Biochemist: The target is a DUF4288 domain-containing protein from Pseudomonas: MSVYRYMVVHAPKVDHNEAVEKARAVIHAFVKNRESLIVDEQQQDEDLTRFAIQDTSELNVGCIIVYRNSVMFTLMGEVAEKDSWSMEIDAVDLMEEAFPESRLQ

The starting minibinder is: ELTLTPEEAIALLRKHGVEVPVDEDTEAEATVIVDSGSDGFFFLGLLLENKKDPSKSRAYDVVFNRVKDKIAFVEPMNGN

The two are predicted to dock like this:
Amino acid sequence: MSVYRYMVVHAPKVDHNEAVEKARAVIHAFVKNRESLIVDEQQQDEDLTRFAIQDTSELNVGCIIVYRNSVMFTLMGEVAEKDSWSMEIDAVDLMEEAFPESRLQ
Amino acid sequence: ELTLTPEEAIALLRKHGVEVPVDEDTEAEATVIVDSGSDGFFFLGLLLENKKDPSKSRAYDVVFNRVKDKIAFVEPMNGN
Repeated sequence: MSVYRYMVVHAPKVDHNEAVEKARAVIHAFVKNRESLIVDEQQQDEDLTRFAIQDTSELNVGCIIVYRNSVMFTLMGEVAEKDSWSMEIDAVDLMEEAFPESRLQ
Repeated sequence: ELTLTPEEAIALLRKHGVEVPVDEDTEAEATVIVDSGSDGFFFLGLLLENKKDPSKSRAYDVVFNRVKDKIAFVEPMNGN
């Protein structure tokens, strides 16, 4: 069964480029201990950047979307179920470290 | 705080030309997170879960500009 997780921060003190730099650091730290994961970064628009997370089977694991100075981290349910608490905890911790004055929702 | 029922989220996507297939075995959940800025956009996560046939499950990551009534981004994903 698929279960989807969403985590969003609003970072009003940083601009889009800073938010993208912080998001890039988050996602590379997230995949560093997960050797099967690959990150694909695409700028979709001047204010919108997407980091896709894929496994070696080319299945979507999740993504980070940066729109202006707001950031959404999304995890796909099937991958989360295999190691769901570890992945979700890591994502929350990394997002809070990168955006310490922001609130996760 | 803005909230959308799953039905409202589905209708919003369909209004903007996004294909959202739903059958009698599909459960839907919508998560809406509003940016507190003056730009009037929100993130919308719509999950369609089909327990009988997981290959029919879909997820949508959406950035929507509610001032302009316009999808800024949408990514449909299968549950595989």

Structural biologist: The structures and outcomes we discuss are computed predictions, plausible but unconfirmed by measurement.

Biochemist: What does L47W+N80R do to the binder?

Structural biologist: Binder Leu47 grazes target Ser2, while Asn80, at the binder's end, has no steady partner. The mutant ranks lower than the start. It cannot be placed reliably, so contacts offer no explanation.

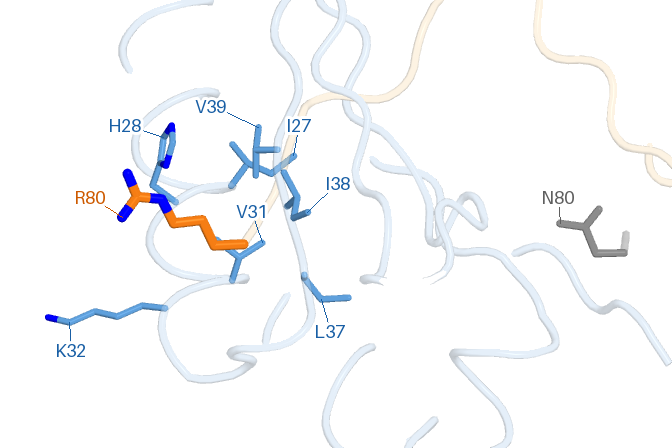
N80R overlaid on the earlier pose near target His28, Val31 and Lys32, with the old side chain gray, the new orange and target residues blue. In every panel, a dashed line is a polar contact in that particular model; a bond that most other predictions lack is treated as absent in the text.

Biochemist: What about S57D+Y60A?

Structural biologist: The binder's loop residue Ser57 makes no lasting contact, and its strand residue Tyr60 brushes target Tyr6. Predicted affinity is lower, with an uncertain pose. Removing the ring might weaken the binder's own sheet.

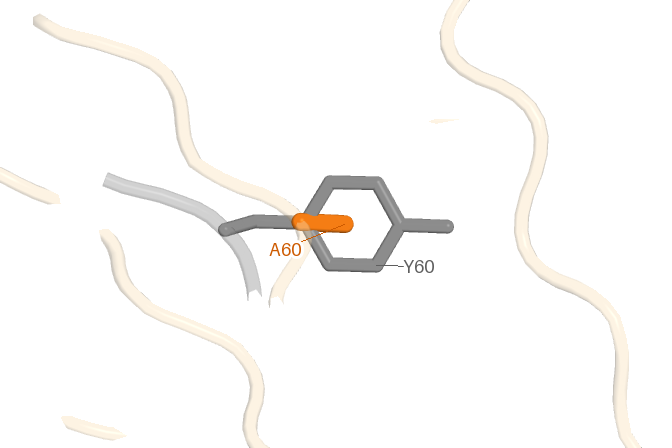
Y60A overlaid on the earlier pose, with no target residue close enough to draw.

Biochemist: And F41K+F43T+D61Y?

Structural biologist: Binder Phe41 and Phe43, on strand 2, together cover target Tyr67, Ser70 and Met72; binder Asp61 hydrogen-bonds to target Tyr4. The combination is predicted to be harmful. No dependable pose emerges, but losing two aromatic rings plausibly costs hydrophobic contact.

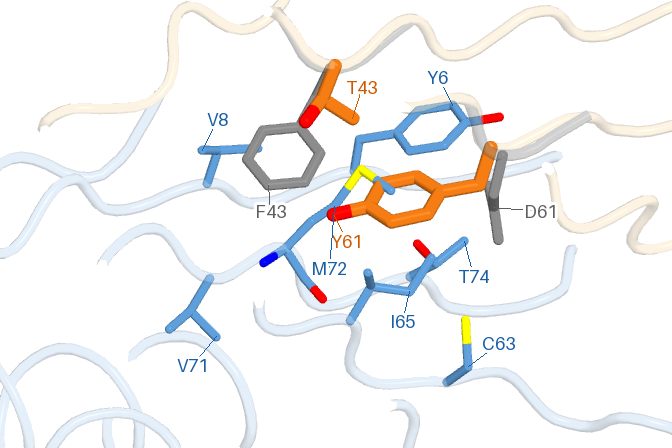
D61Y+F43T overlaid on the earlier pose near target Tyr6, Ile65 and Met72.

Biochemist: How does F43N+D61K+M77W fare?

Structural biologist: Besides those same Phe43 and Asp61, it replaces binder Met77, which lies against target Tyr4, Asn60 and Met76. It ranks lower. The placement is too uncertain to show why.

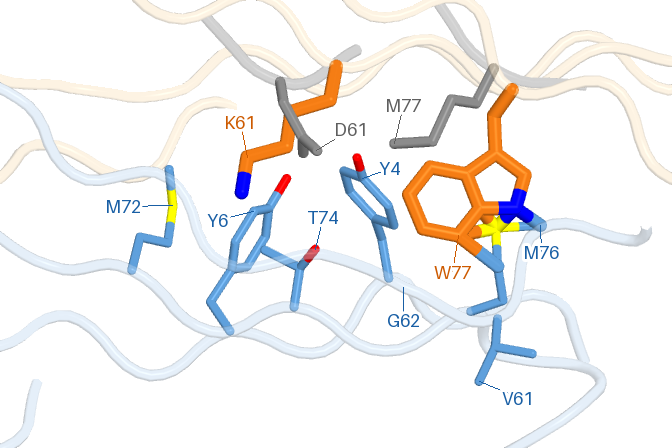
D61K+M77W near target Tyr4, Met72 and Met76.

Biochemist: What happens with D35P+S36E+M77Y?

Structural biologist: Met77 changes along with two binder loop residues: Asp35, hydrogen-bonded to target His10 and Ser70, and the unengaged Ser36. This mutant ranks higher and becomes the best design so far. In a shifted pose, the proline meets target Ser70 and Leu104, the glutamate skims Leu104, and the tyrosine rests against target Asn60 and Met76. A stiffer loop or the broad ring may help.

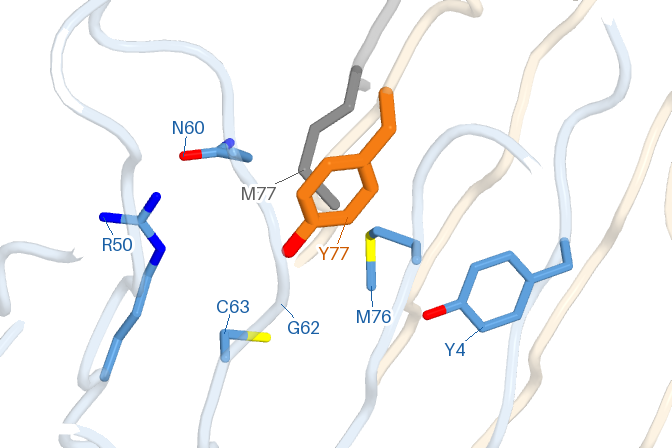
M77Y near target Tyr4, Asn60 and Met76.

Biochemist: On that background, what about N65V+F73Y+Y77H?

Structural biologist: Binder Asn65 hydrogen-bonds to target Tyr67. Binder Phe73 nestles among target Gln44, Leu48, Arg50 and Ile65, and Tyr77 is the ring just added. Predicted affinity is far lower. The pose is unresolved, though more polar rings may suit those patches poorly.

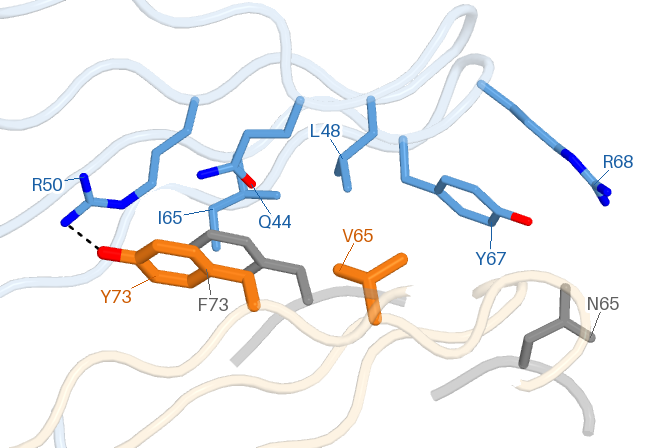
F73Y+N65V near target Leu48, Arg50 and Tyr67.

Biochemist: And G45V+G79L?

Structural biologist: Binder Gly45, on strand 2, only grazes target Arg5 and Met7, as binder Gly79 does target Val3. The pair ranks far higher and is carried forward. The binder repositions, with the valine against target Tyr4, the leucine against target Met76, and binder Thr31 and Ile33 reaching target Tyr6. The added side chains probably fill space that glycine leaves empty.

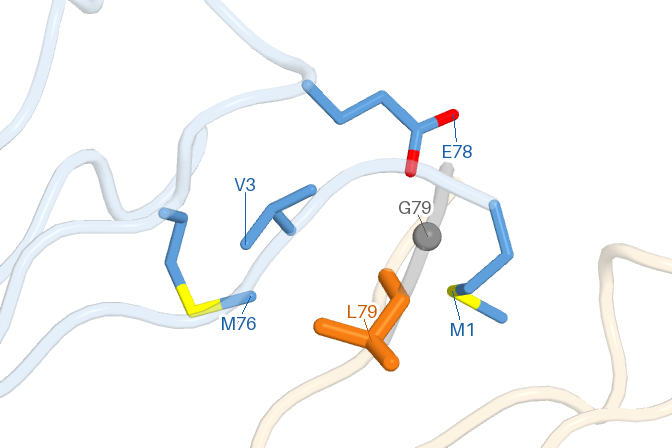
G79L near target Met1, Val3 and Met76.

Biochemist: What does L48V+D61V+A72E do?

Structural biologist: Binder Leu48 has no steady partner, binder Asp61 hydrogen-bonds to target Tyr4, and binder Ala72 touches target Tyr67. The set is predicted to be helpful, giving a new best design so far. Binder Val48 stays unengaged, while Val61 meets target Cys63 and Ile65, a nonpolar patch that probably prefers valine to a charge. The glutamate keeps the Tyr67 contact but sits near negatively charged target Asp45.

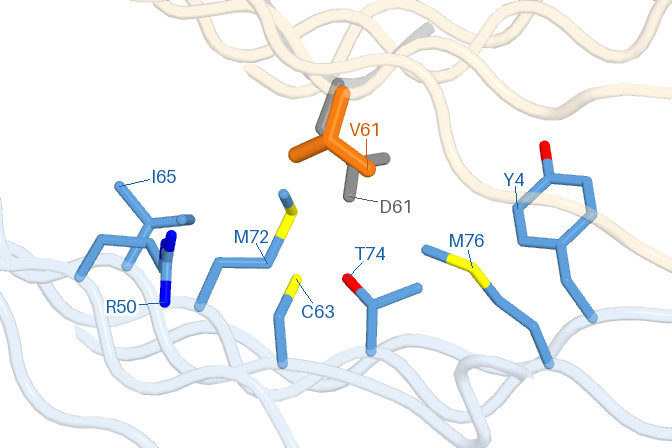
D61V near target Tyr4, Cys63 and Ile65.

Biochemist: How about E27D+F41R+F43L?

Structural biologist: Binder Glu27 brushes target Met1, and the two phenylalanines now span target Val8, Ile65, Tyr67, Ser70 and Met72. The mutant ranks far lower. The pose moves, and although the arginine forms a salt bridge with target Asp45, the leucine retains only Met72. A charge pair apparently cannot replace broad aromatic coverage.

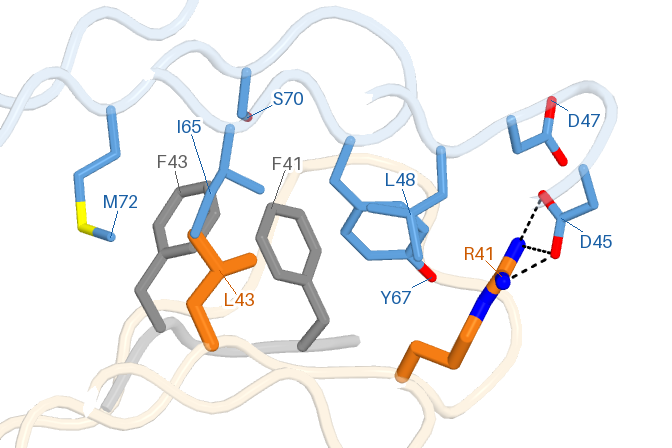
F43L+F41R near target Asp45, Tyr67 and Met72.

Biochemist: And V45I+E72K+P76V?

Structural biologist: Binder Val45 contacts target Tyr4 and Met72, binder Glu72 lies by target Tyr67 and Asp45, and binder Pro76 has no regular partner. Predicted affinity is essentially unchanged, so the best design so far stays. The isoleucine adds target Tyr6, and the lysine forms salt bridges with target Asp45 and Asp47. Competition from water may leave those bridges worth little.

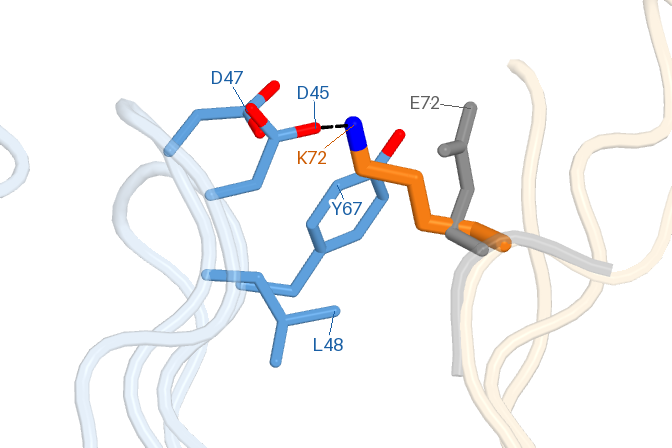
E72K near target Asp45, Asp47 and Tyr67.

Biochemist: What about F41L+E72D+E75D?

Structural biologist: Binder Phe41 and Glu72 both touch target Tyr67, and binder Glu75 forms a salt bridge with target Arg50. This is predicted to be very harmful. The leucine keeps Tyr67 but misses target Ser70, while the aspartates lose the Tyr67 contact and the bridge. With charges preserved, shorter reach is a likely cause.

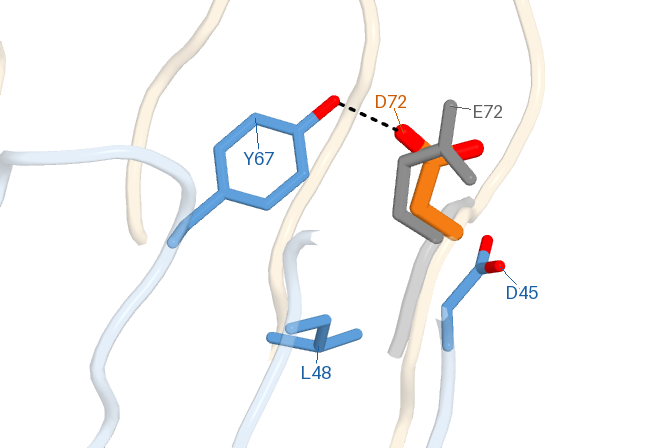
E72D near target Asp45, Leu48 and Tyr67.

Biochemist: What comes of V45M+E75G?

Structural biologist: These replace the valine against target Tyr4 and Met72 and the glutamate paired with target Arg50. Predicted affinity is much lower. The bridge disappears, and the methionine instead meets target Arg5, Met7 and Thr74. Its length may disturb the fit, since binder Thr31 loses target Tyr4 and Tyr6.

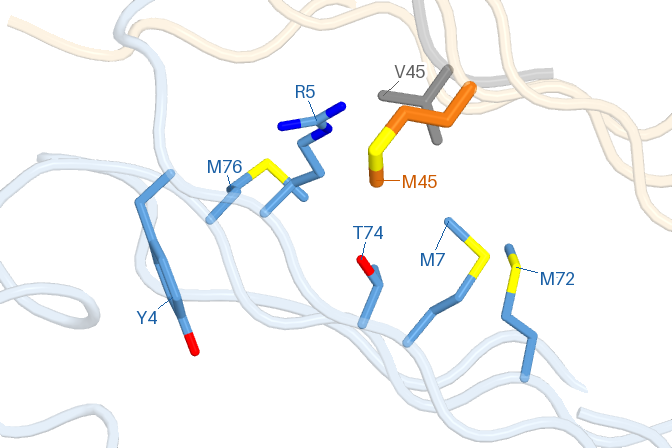
V45M near target Tyr4, Arg5, Met7 and Thr74.

Biochemist: And E36Q+N65D?

Structural biologist: Binder Glu36 now has a salt bridge to target Arg103 and a backbone hydrogen bond to target Gln105. Binder Asn65 skims target Tyr67 and Arg68. The mutant ranks far lower. The aspartate bonds to both those neighbors, but the glutamine trades Arg103 and Gln105 for target Leu104, suggesting that the loop loses an anchor.

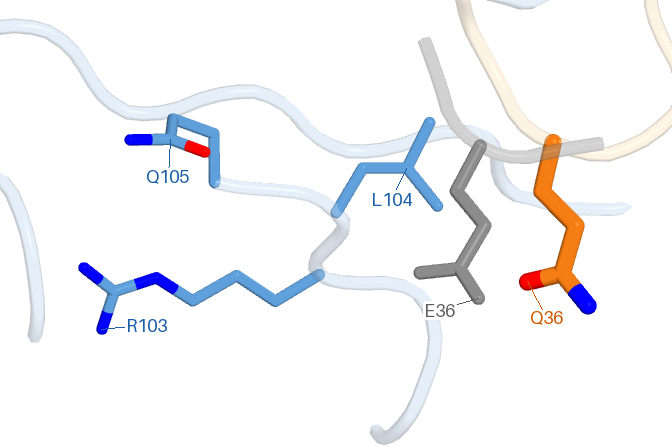
E36Q near target Arg103, Leu104 and Gln105.

Biochemist: How does F41V+E49F+V63L compare?

Structural biologist: Binder Phe41 covers target Tyr67 and Ser70, binder Glu49 touches target Met1 and hydrogen-bonds to Ser2's backbone, and binder Val63 meets target Leu48 and Tyr67. Together the mutations are predicted to be very harmful. In the altered pose, the leucine keeps its partners, the valine loses Ser70, and the new phenylalanine moves to target Arg5. Those losses along strand 2 may be responsible.

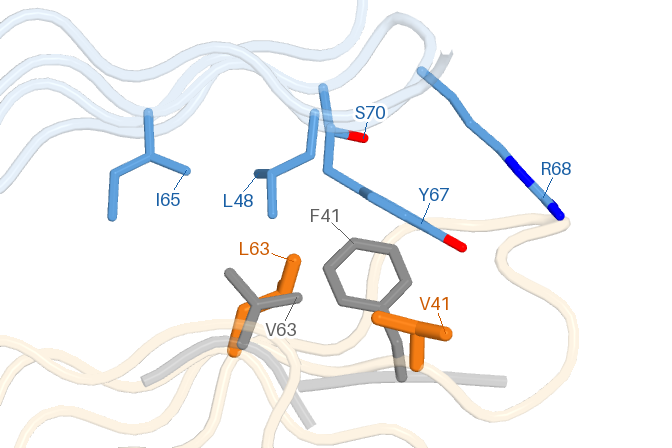
V63L+F41V near target Leu48, Tyr67 and Ser70.

Biochemist: What about E36Y+E72L+L79N?

Structural biologist: The outgoing residues engage target Arg103 and Gln105, Tyr67, and Met76, respectively. Predicted affinity is far lower. The binder shifts, and its Leu72 keeps target Tyr67, but the other two positions lose their partners. That probably outweighs any relief of repulsion near target Asp45.

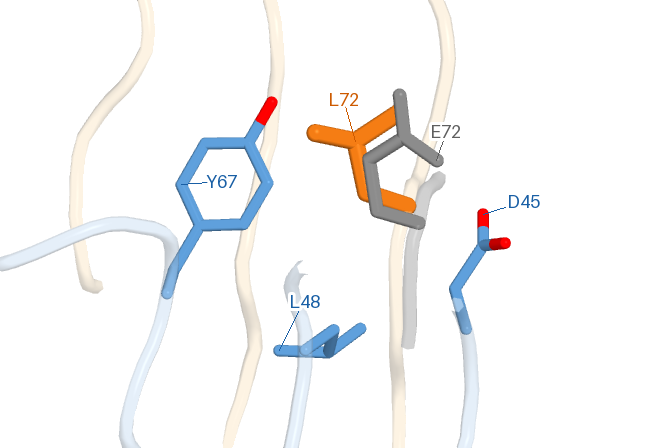
E72L near target Asp45, Leu48 and Tyr67.

Biochemist: And N65E+Y77T?

Structural biologist: Binder Asn65 lightly contacts target Tyr67 and Arg68, while binder Tyr77 spans target Asn60, Cys63 and Met76. This one ranks lower. The glutamate bonds to Tyr67 and Arg68, but threonine reaches only Asn60, probably being too small to cover the sulfur-containing pair.

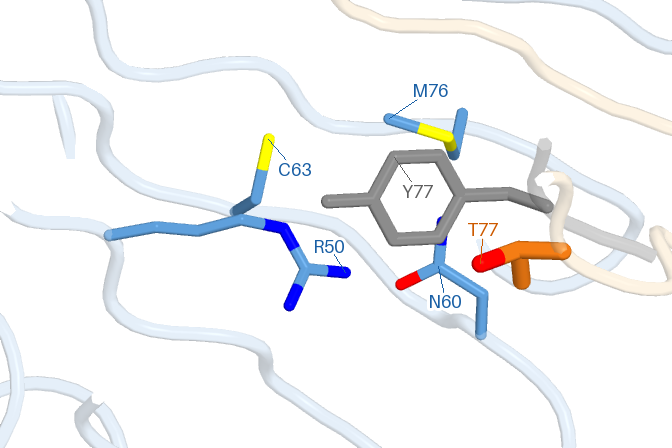
Y77T near target Asn60, Cys63 and Met76.

Biochemist: What does E49V+E72F+Y77N do?

Structural biologist: It replaces that same tyrosine, the glutamate at target Met1 and Ser2, and the glutamate at target Tyr67. It ranks much lower. The phenylalanine meets target Asp45, Leu48 and Tyr67, but the valine disengages, and the asparagine loses target Cys63 despite hydrogen-bonding to Asn60. The losses seem to dominate.

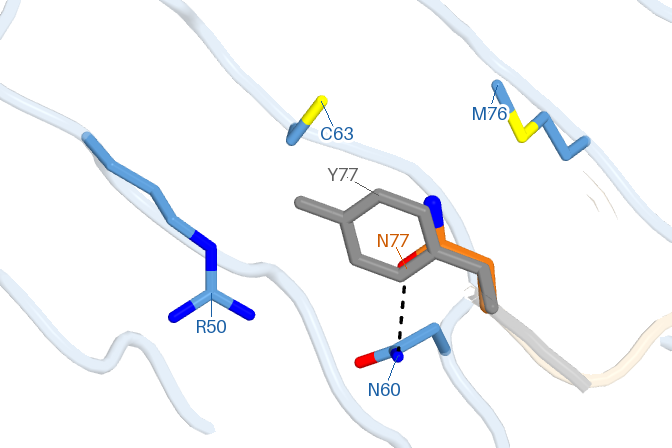
Y77N near target Asn60, Cys63 and Met76.

Biochemist: And P35F+N80L?

Structural biologist: Binder Pro35 sits against target Val8 and Ser70, and binder Asn80 grazes target Leu59. The pair is predicted to be harmful. The leucine stays marginal, the phenylalanine turns to target Val9 and Gln105, and binder Glu36 loses its bonds to target Arg103 and Gln105. The bulky ring may displace the loop.

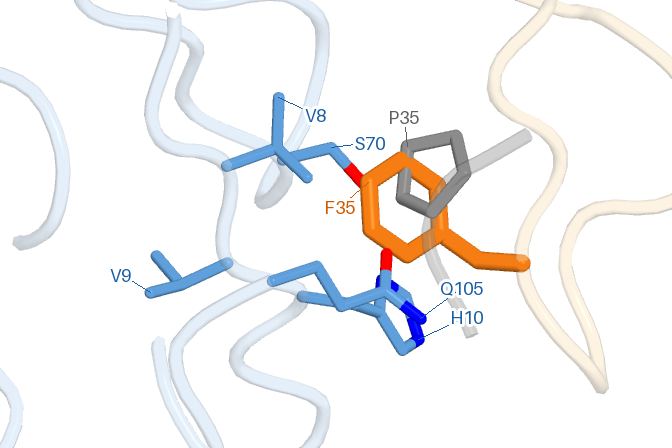
P35F near target Val8, Val9 and Gln105.

Biochemist: Which design ranks highest overall?

Structural biologist: The one carrying D35P+S36E+G45V+L48V+D61V+A72E+M77Y+G79L, which ranks far higher than the start and has a confidently modelled interface: ELTLTPEEAIALLRKHGVEVPVDEDTEAEATVIVPEGSDGFFFLVLLVENKKDPSKSRAYVVVFNRVKDKIEFVEPYNLN

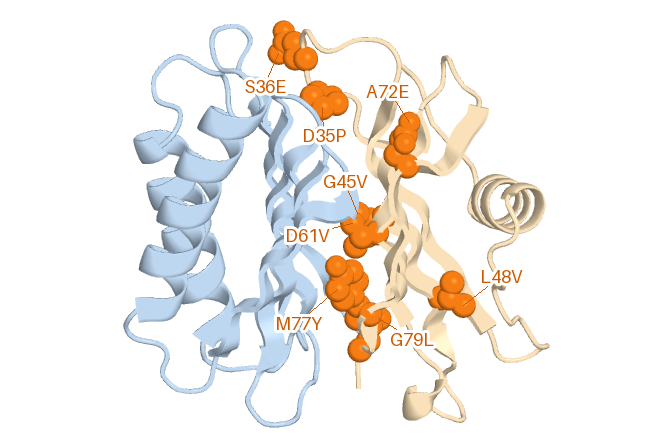
The final complex, with the target pale blue, the binder pale orange and side chains that differ from the start as orange spheres.

Biochemist: What does this target want from a binder?

Structural biologist: The predictions favor a broad, largely hydrophobic sheet face, though grouped mutations leave individual contributions uncertain. Aromatic binder residues Phe41 and Phe43 cover the patch around target Tyr67, Ser70 and Met72, and binder Phe73 lies by target Leu48 and Ile65. Compact branched side chains suit binder positions 45 and 61, facing target Tyr4 and Cys63 respectively, while binder Tyr77 and Leu79 cover target Met76.

Around that face, they favor proline at binder position 35 and polar anchors: binder Thr31, Glu36, Glu49 and Glu75 paired with target Tyr4, Arg103, Ser2 and Arg50, respectively. They disfavor shrinking the aromatics, shortening or neutralizing those glutamates, and giving up existing contacts for new salt bridges at target Asp45 or Arg68.